A glycine sits at the centre of this site on FeoA1 from Rhodospirillales, in a strand whose backbone pairs with the CDR3 loop of the starting nanobody. None of the binders here has been made or tested, and their structures and binding effects are all predictions.

Target sequence: MTHQELDGIVTLADLLPSQEAEIVRIETDDTVFKRRMQSLGVVLGTRVSLHRSAPLGDPRIYTLMGYSLGLRNAEARQIRVRVK

Starting nanobody: QVKLEESGGGSVQAGGSLRLSCAASGHINRIYAMGWFRQVPGKEREGVARIKSSDGRTWYADSVRDRFTISQDNAKNTVYLQMNSLKLEDTAIYYCTLEDIIDERYGIVIAVWGQGTQVTVSS

This is the structural model for those sequences.
Amino acid sequence: MTHQELDGIVTLADLLPSQEAEIVRIETDDTVFKRRMQSLGVVLGTRVSLHRSAPLGDPRIYTLMGYSLGLRNAEARQIRVRVK
Amino acid sequence: QVKLEESGGGSVQAGGSLRLSCAASGHINRIYAMGWFRQVPGKEREGVARIKSSDGRTWYADSVRDRFTISQDNAKNTVYLQMNSLKLEDTAIYYCTLEDIIDERYGIVIAVWGQGTQVTVSS
């Protein structure tokens, strides 16, 4: 576990509207989830931004690799990103 | 690949009505929701209305509540937006959206967007 909030590393669920970030890593013990995210392009260096929130803020829609991916906040919290 | 085909846009005087339609076709896994967003040039897109396909539950932005009605025809993968009592501030490009669920276990969706249709309200 890391406490590197000072380096601009937050979770994907922490992004603000239109804020741009890069994927750092997926922090999870769930290998099925990890592989699924990787197959969808959630890998080191992928650029991502928050497009908008659904009502109540869950799920949120993210833009990456030219497409829009919707994730629940619980899943997005497992993905570390660096804000640019 | 999913295609969204919007229709029904155009020009109308304030106080008038328009009905937008959006038909989805192509390779769809399972529609979770369909809806409408709008964008005034130079502004962020904003949600207008959304309908959850399984139970018909709806959501509306406060600015359009009681004036706009979203409905669906699941047999045709089509969503409609009835826009009544139109105001100048409703002028925007209206985008149909579709949320296609691709992983039920984790609740993962892919959002698809239409090309947009212009609605212009004049005095």

Numbering runs sequentially along each chain, not by an antibody scheme, and every substitution is in the binder. The starting nanobody is the first working design, with its V109 and V109's near neighbour A111 hydrogen bonded, backbone to backbone, to target G70 and S68.

R105L+G107S changes two CDR3 residues with only glancing contacts, R105 to target V32 and R72, and G107 to target G70 and R72. The predicted verdict is strongly destabilizing for binding. The design has no reliable bound position. The loop may depend on the arginine or take poorly to serine, but the effects cannot be separated.

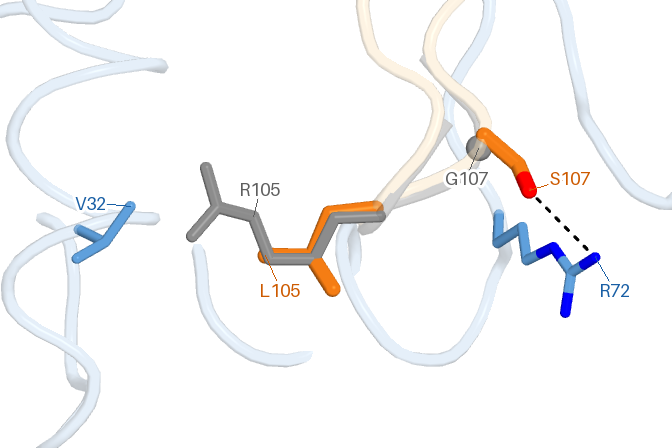
R105L+G107S near target V32 and R72, with old side chains gray, new ones orange and target residues blue. The close-ups each come from a single predicted structure, whose polar contacts are dashed; only those that persist from model to model count as bonds in the text.

Y106D replaces a CDR3 tyrosine that lies against target D30, V32, F33 and E75 and hydrogen bonds to D30, the F33 backbone and, through its own backbone, R72. In short, much worse binding is expected. No dependable complex emerges, plausibly because aspartate gives up the ring and brings negative charge toward two target carboxylates.

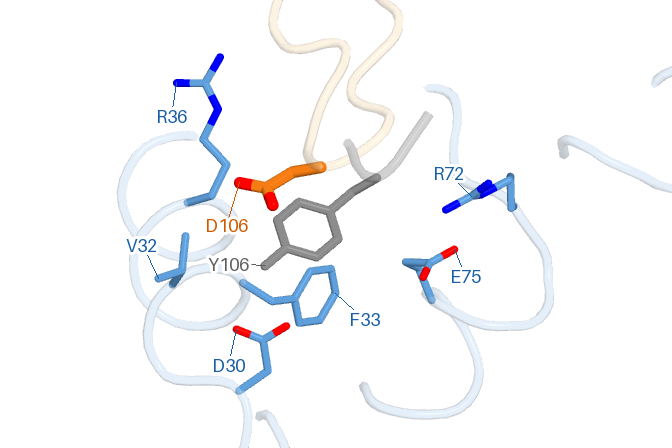
Y106D laid onto the earlier design's pose, with target D30, F33 and E75.

V109L+A111V enlarges both strand-pairing residues, of which V109 rests on target G70 and A111 on target I61. Against the working design, it is predicted to win on binding. The backbone bonds persist, while L109 reaches target P59 and V111 adds packing against target S68. Modest extra bulk probably fills space along the strand, and both substitutions are carried forward.

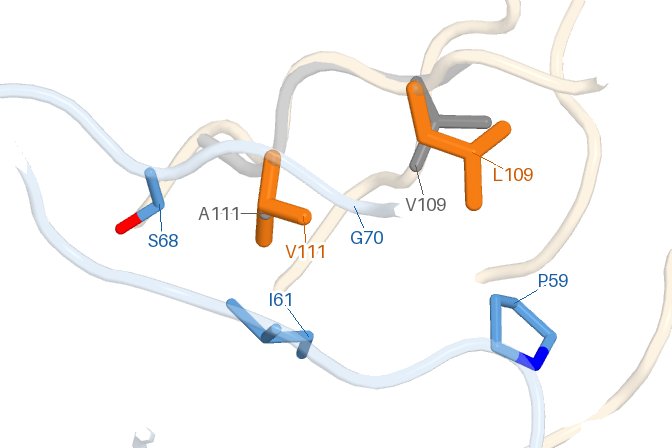
V109L+A111V with target P59, I61, S68 and G70.

L109W puts an indole where leucine meets target P59 and G70. The computed verdict is strongly destabilizing for binding. Tryptophan keeps the same partners and backbone bond, while binder Y106 loses contact with target E75. These contacts hardly explain so large a drop, though the ring may be too bulky.

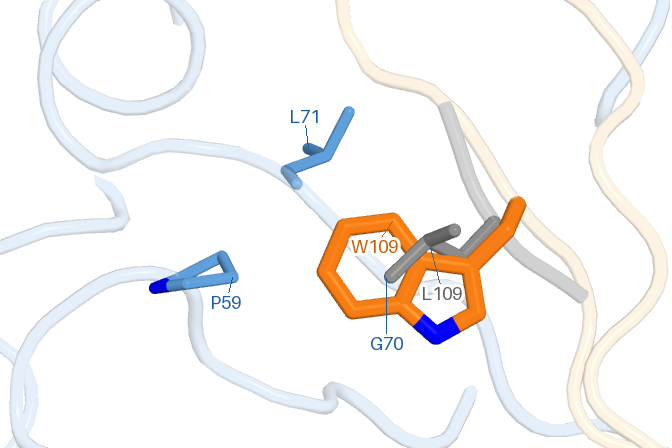
L109W with target P59, G70 and L71.

I110P+V111L alters the paired stretch of CDR3, where I110 leans on target Y67 and V111 on target I61 and S68. The short version is much worse predicted binding. The nanobody cannot be placed with confidence. Proline, which suits strands poorly, is the natural suspect, although the larger leucine may contribute.

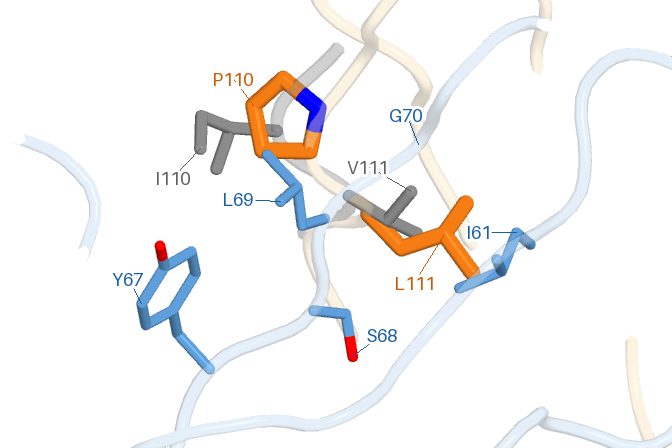
I110P+V111L laid onto the earlier design's pose, with target I61, Y67 and S68.

W59Y shrinks a CDR2 aromatic that covers target A54 and P55. It is predicted to tie with the working design on binding, so W59 stays. Tyrosine touches target L56 instead, apparently a fair trade within one loop, and binder Y106 again loses target E75.

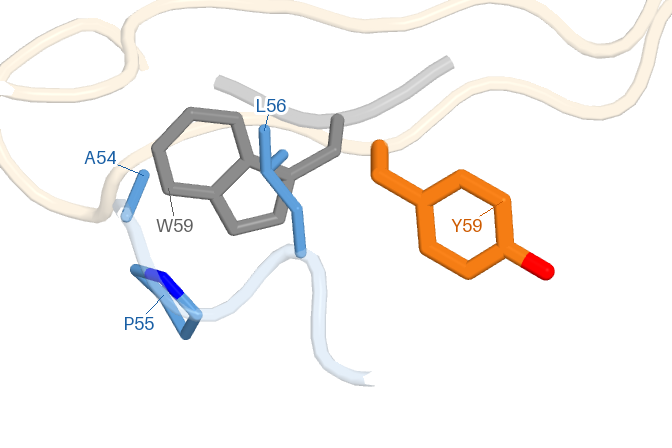
W59Y with target A54, P55 and L56.

D103N+L109W changes the CDR3 aspartate that forms a salt bridge with target R36, along with the leucine on target P59 and G70. The modelled verdict is strongly destabilizing for binding. No trustworthy bound arrangement results. Losing the charge may hurt, but L109W alone already causes a large drop.

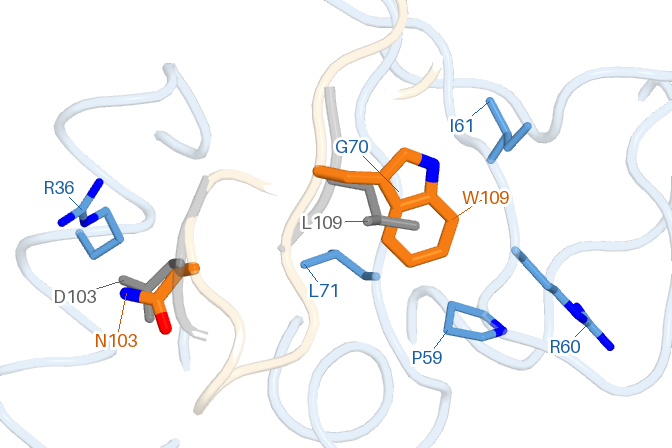
D103N+L109W with target R36, P59 and G70.

E99W replaces a CDR3 glutamate that has no consistent target partner. In short, better binding is predicted. Tryptophan settles against target P59 and I61, and covering this nonpolar patch seems to outweigh the lost packing of binder Y106 on target E75 and binder V111 on target S68. W99 joins the working design.

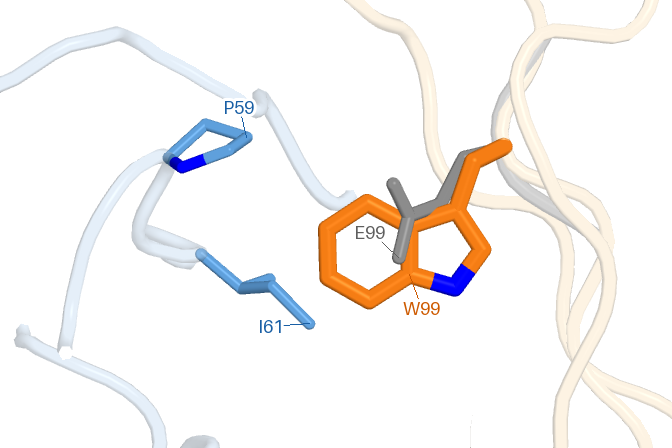
E99W with target P59 and I61.

R50I+G107L changes a CDR2 arginine that grazes target D58 and P59 and the CDR3 glycine that skims target G70, L71 and R72. Against the working design, it is expected to win on binding. I50 meets target P55 and L56, and L107 lies along target R72. The framework contacts also shift: binder F37, E44 and G47 engage target P55, R52 and S53 respectively, while binder R45 and W113 leave target H51. Added nonpolar contact probably helps, though neither substitution can be credited alone. Both are kept.

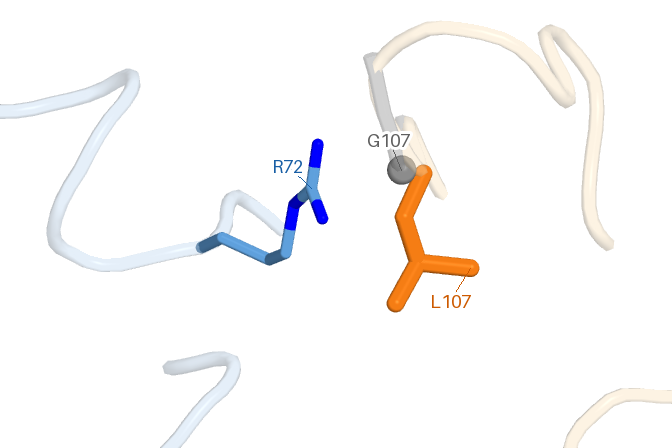
G107L with target R72.

Y106R puts a positive charge in place of the tyrosine nestled among target D30, V32, F33 and E75. The predicted verdict is neutral for binding, and Y106 stays. Arginine forms salt bridges with target D30 and E75 and still touches F33, which may offset the loss of tyrosine's hydrogen bonds.

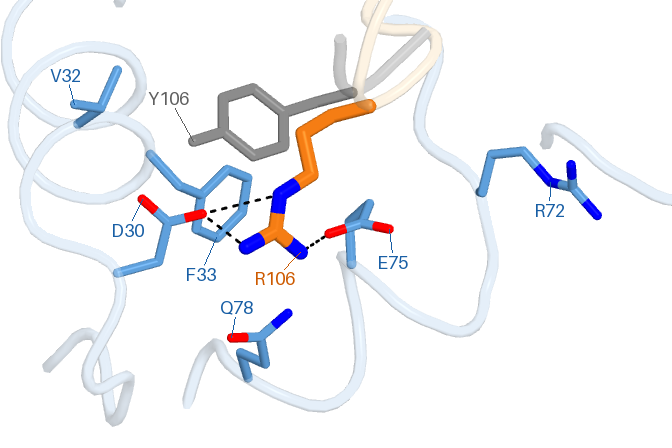
Y106R with target D30, F33 and E75.

W99D+L109Y replaces the tryptophan, which now lies on target P55, L56 and I61, and the leucine on target G70. The short version is worse predicted binding. D99 finds no steady partner, while Y109 keeps target G70 and adds P59 and I61. Binder R105 and Y106 lose their backbone bonds to target R72. Removing the tryptophan's packing probably costs more than tyrosine returns, though tyrosine may itself disturb the loop.

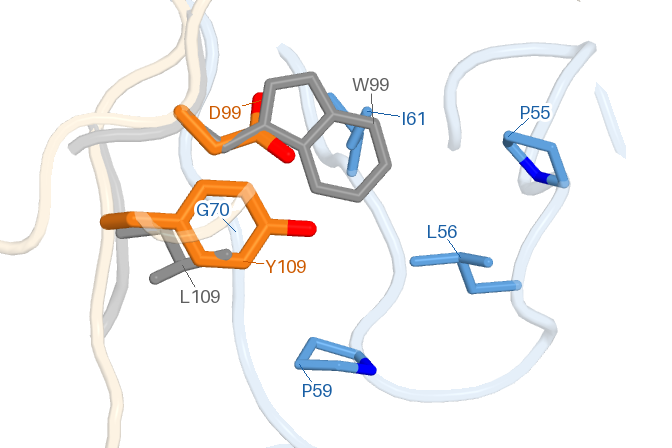
W99D+L109Y with target P55, L56, P59, I61 and G70.

W99E+I110V takes the same tryptophan off target P55, L56 and I61 and shortens the isoleucine on target Y67. It is predicted to lose to the working design on binding. E99 only brushes target I61 and V110 only brushes target S68, so reduced nonpolar contact at either position could be responsible.

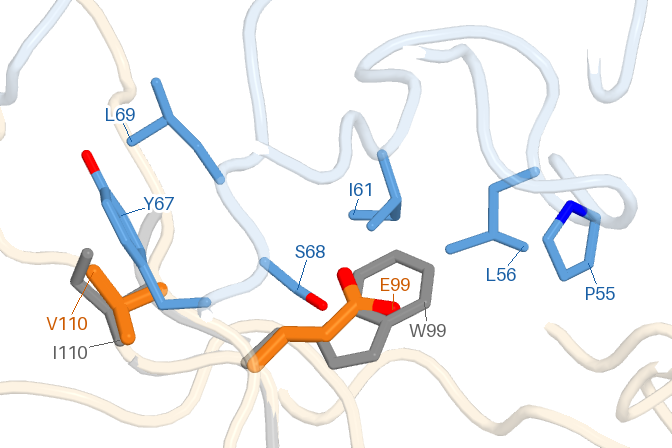
W99E+I110V with target P55, L56, I61, Y67 and S68.

I102D+I108W changes two CDR3 residues facing a target helix. I102 touches target L40 and bonds through its backbone to R36, while I108 sits against target M37 and L71. In short, much worse binding is expected. D102 forms a salt bridge with target R36, but binder D103 loses its own, and W108 lies on target F33, R36 and M37, giving up L71. This nonpolar surface likely prefers compact aliphatic side chains, though the blame cannot be divided.

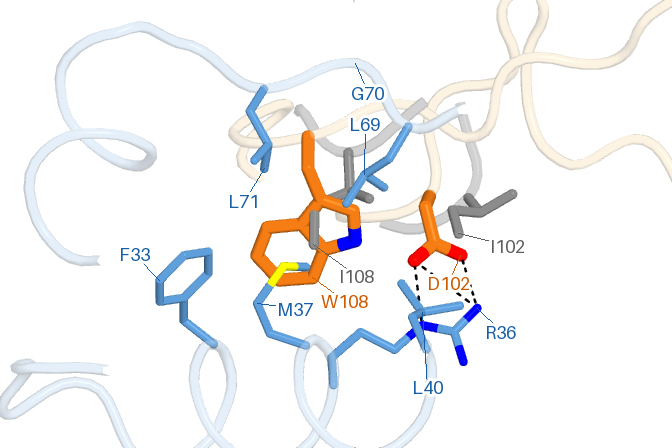
I102D+I108W with target F33, R36, M37, L40 and L71.

Y106K swaps lysine for the tyrosine among target D30, V32, F33 and E75. The computed verdict is neutral for binding, and the working design stands. Lysine pairs with target D30 and E75 and touches F33, while binder R105 also gains a salt bridge to D30. As with arginine, charge pairing seems to compensate for the ring without surpassing it.

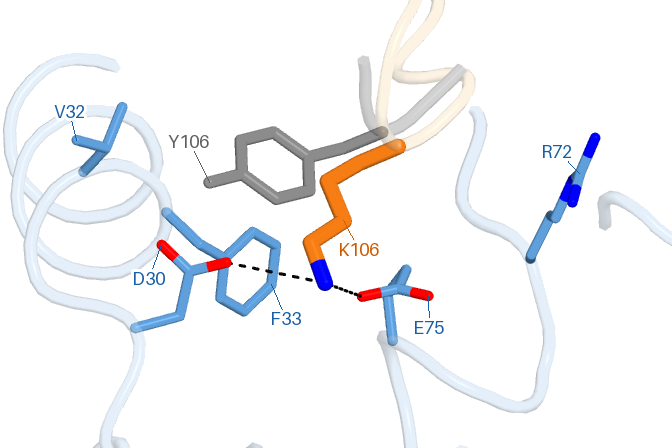
Y106K with target D30, F33 and E75.

Y106F+L109I removes the hydroxyl from the tyrosine bonded to target D30 and F33 and reshapes the leucine on target G70. Against the working design, a tie on binding is predicted, and neither substitution is kept. F106 retains the ring contacts without the hydrogen bonds, and I109 preserves the strand pairing. The hydroxyl appears dispensable, although a new salt bridge from binder R105 to target D30 may mask its loss.

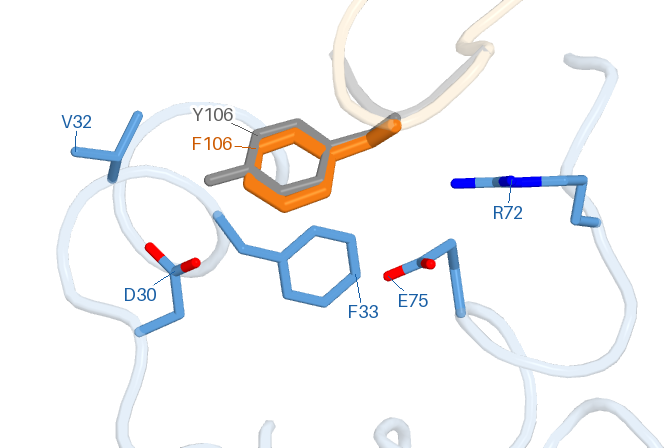
Y106F with target D30, V32, F33 and E75.

Y106E+V111T replaces the tyrosine beside target D30 and E75 and the valine on target I61 and S68. The predicted verdict is strongly destabilizing for binding. No credible bound position is found. The parallel with Y106D suggests charge repulsion, though a polar threonine beside target I61 may add to it.

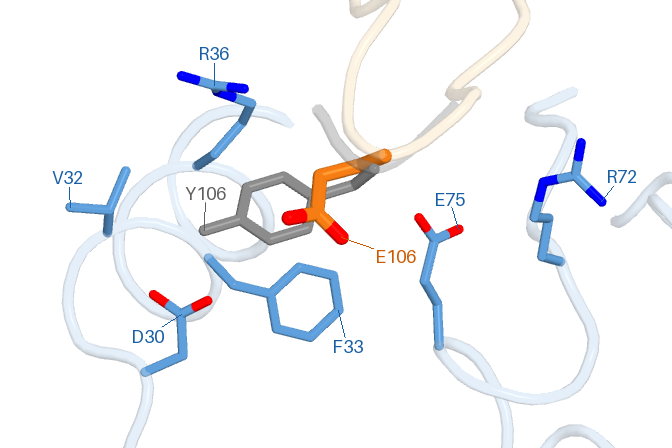
Y106E with target D30, F33, R72 and E75.

The best design overall is R50I+E99W+G107L+V109L+A111V, which is predicted to bind far better than the starting nanobody and has a confidently modelled interface.

Final sequence: QVKLEESGGGSVQAGGSLRLSCAASGHINRIYAMGWFRQVPGKEREGVAIIKSSDGRTWYADSVRDRFTISQDNAKNTVYLQMNSLKLEDTAIYYCTLWDIIDERYLILIVVWGQGTQVTVSS

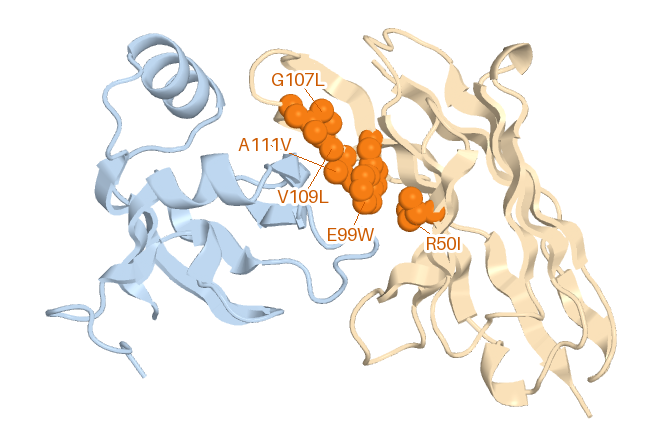
The final complex, with the target pale blue, the binder pale orange and side chains that differ from the start as orange spheres.

The predictions favor a CDR3 that pairs with target S68 and G70 through the backbone of binder positions 111 and 109, with medium aliphatic side chains from 108 to 111. They also favor nonpolar cover for target P55, L56 and I61, supplied by binder W99 and I50, with tryptophan or tyrosine at 59. Binder L107 adds contact with target R72, though its benefit is seen only together with I50. At the helix, the best design keeps I102 on target L40 and D103 paired with target R36. Binder position 106 accepts an aromatic ring or a positive charge between target D30 and E75.

The clearest things to avoid are an acid at binder position 106 or 99 and tryptophan at 109. Proline at 110, aspartate at 102, tryptophan at 108 and R105L+G107S also look unfavorable, but that evidence comes only from paired substitutions.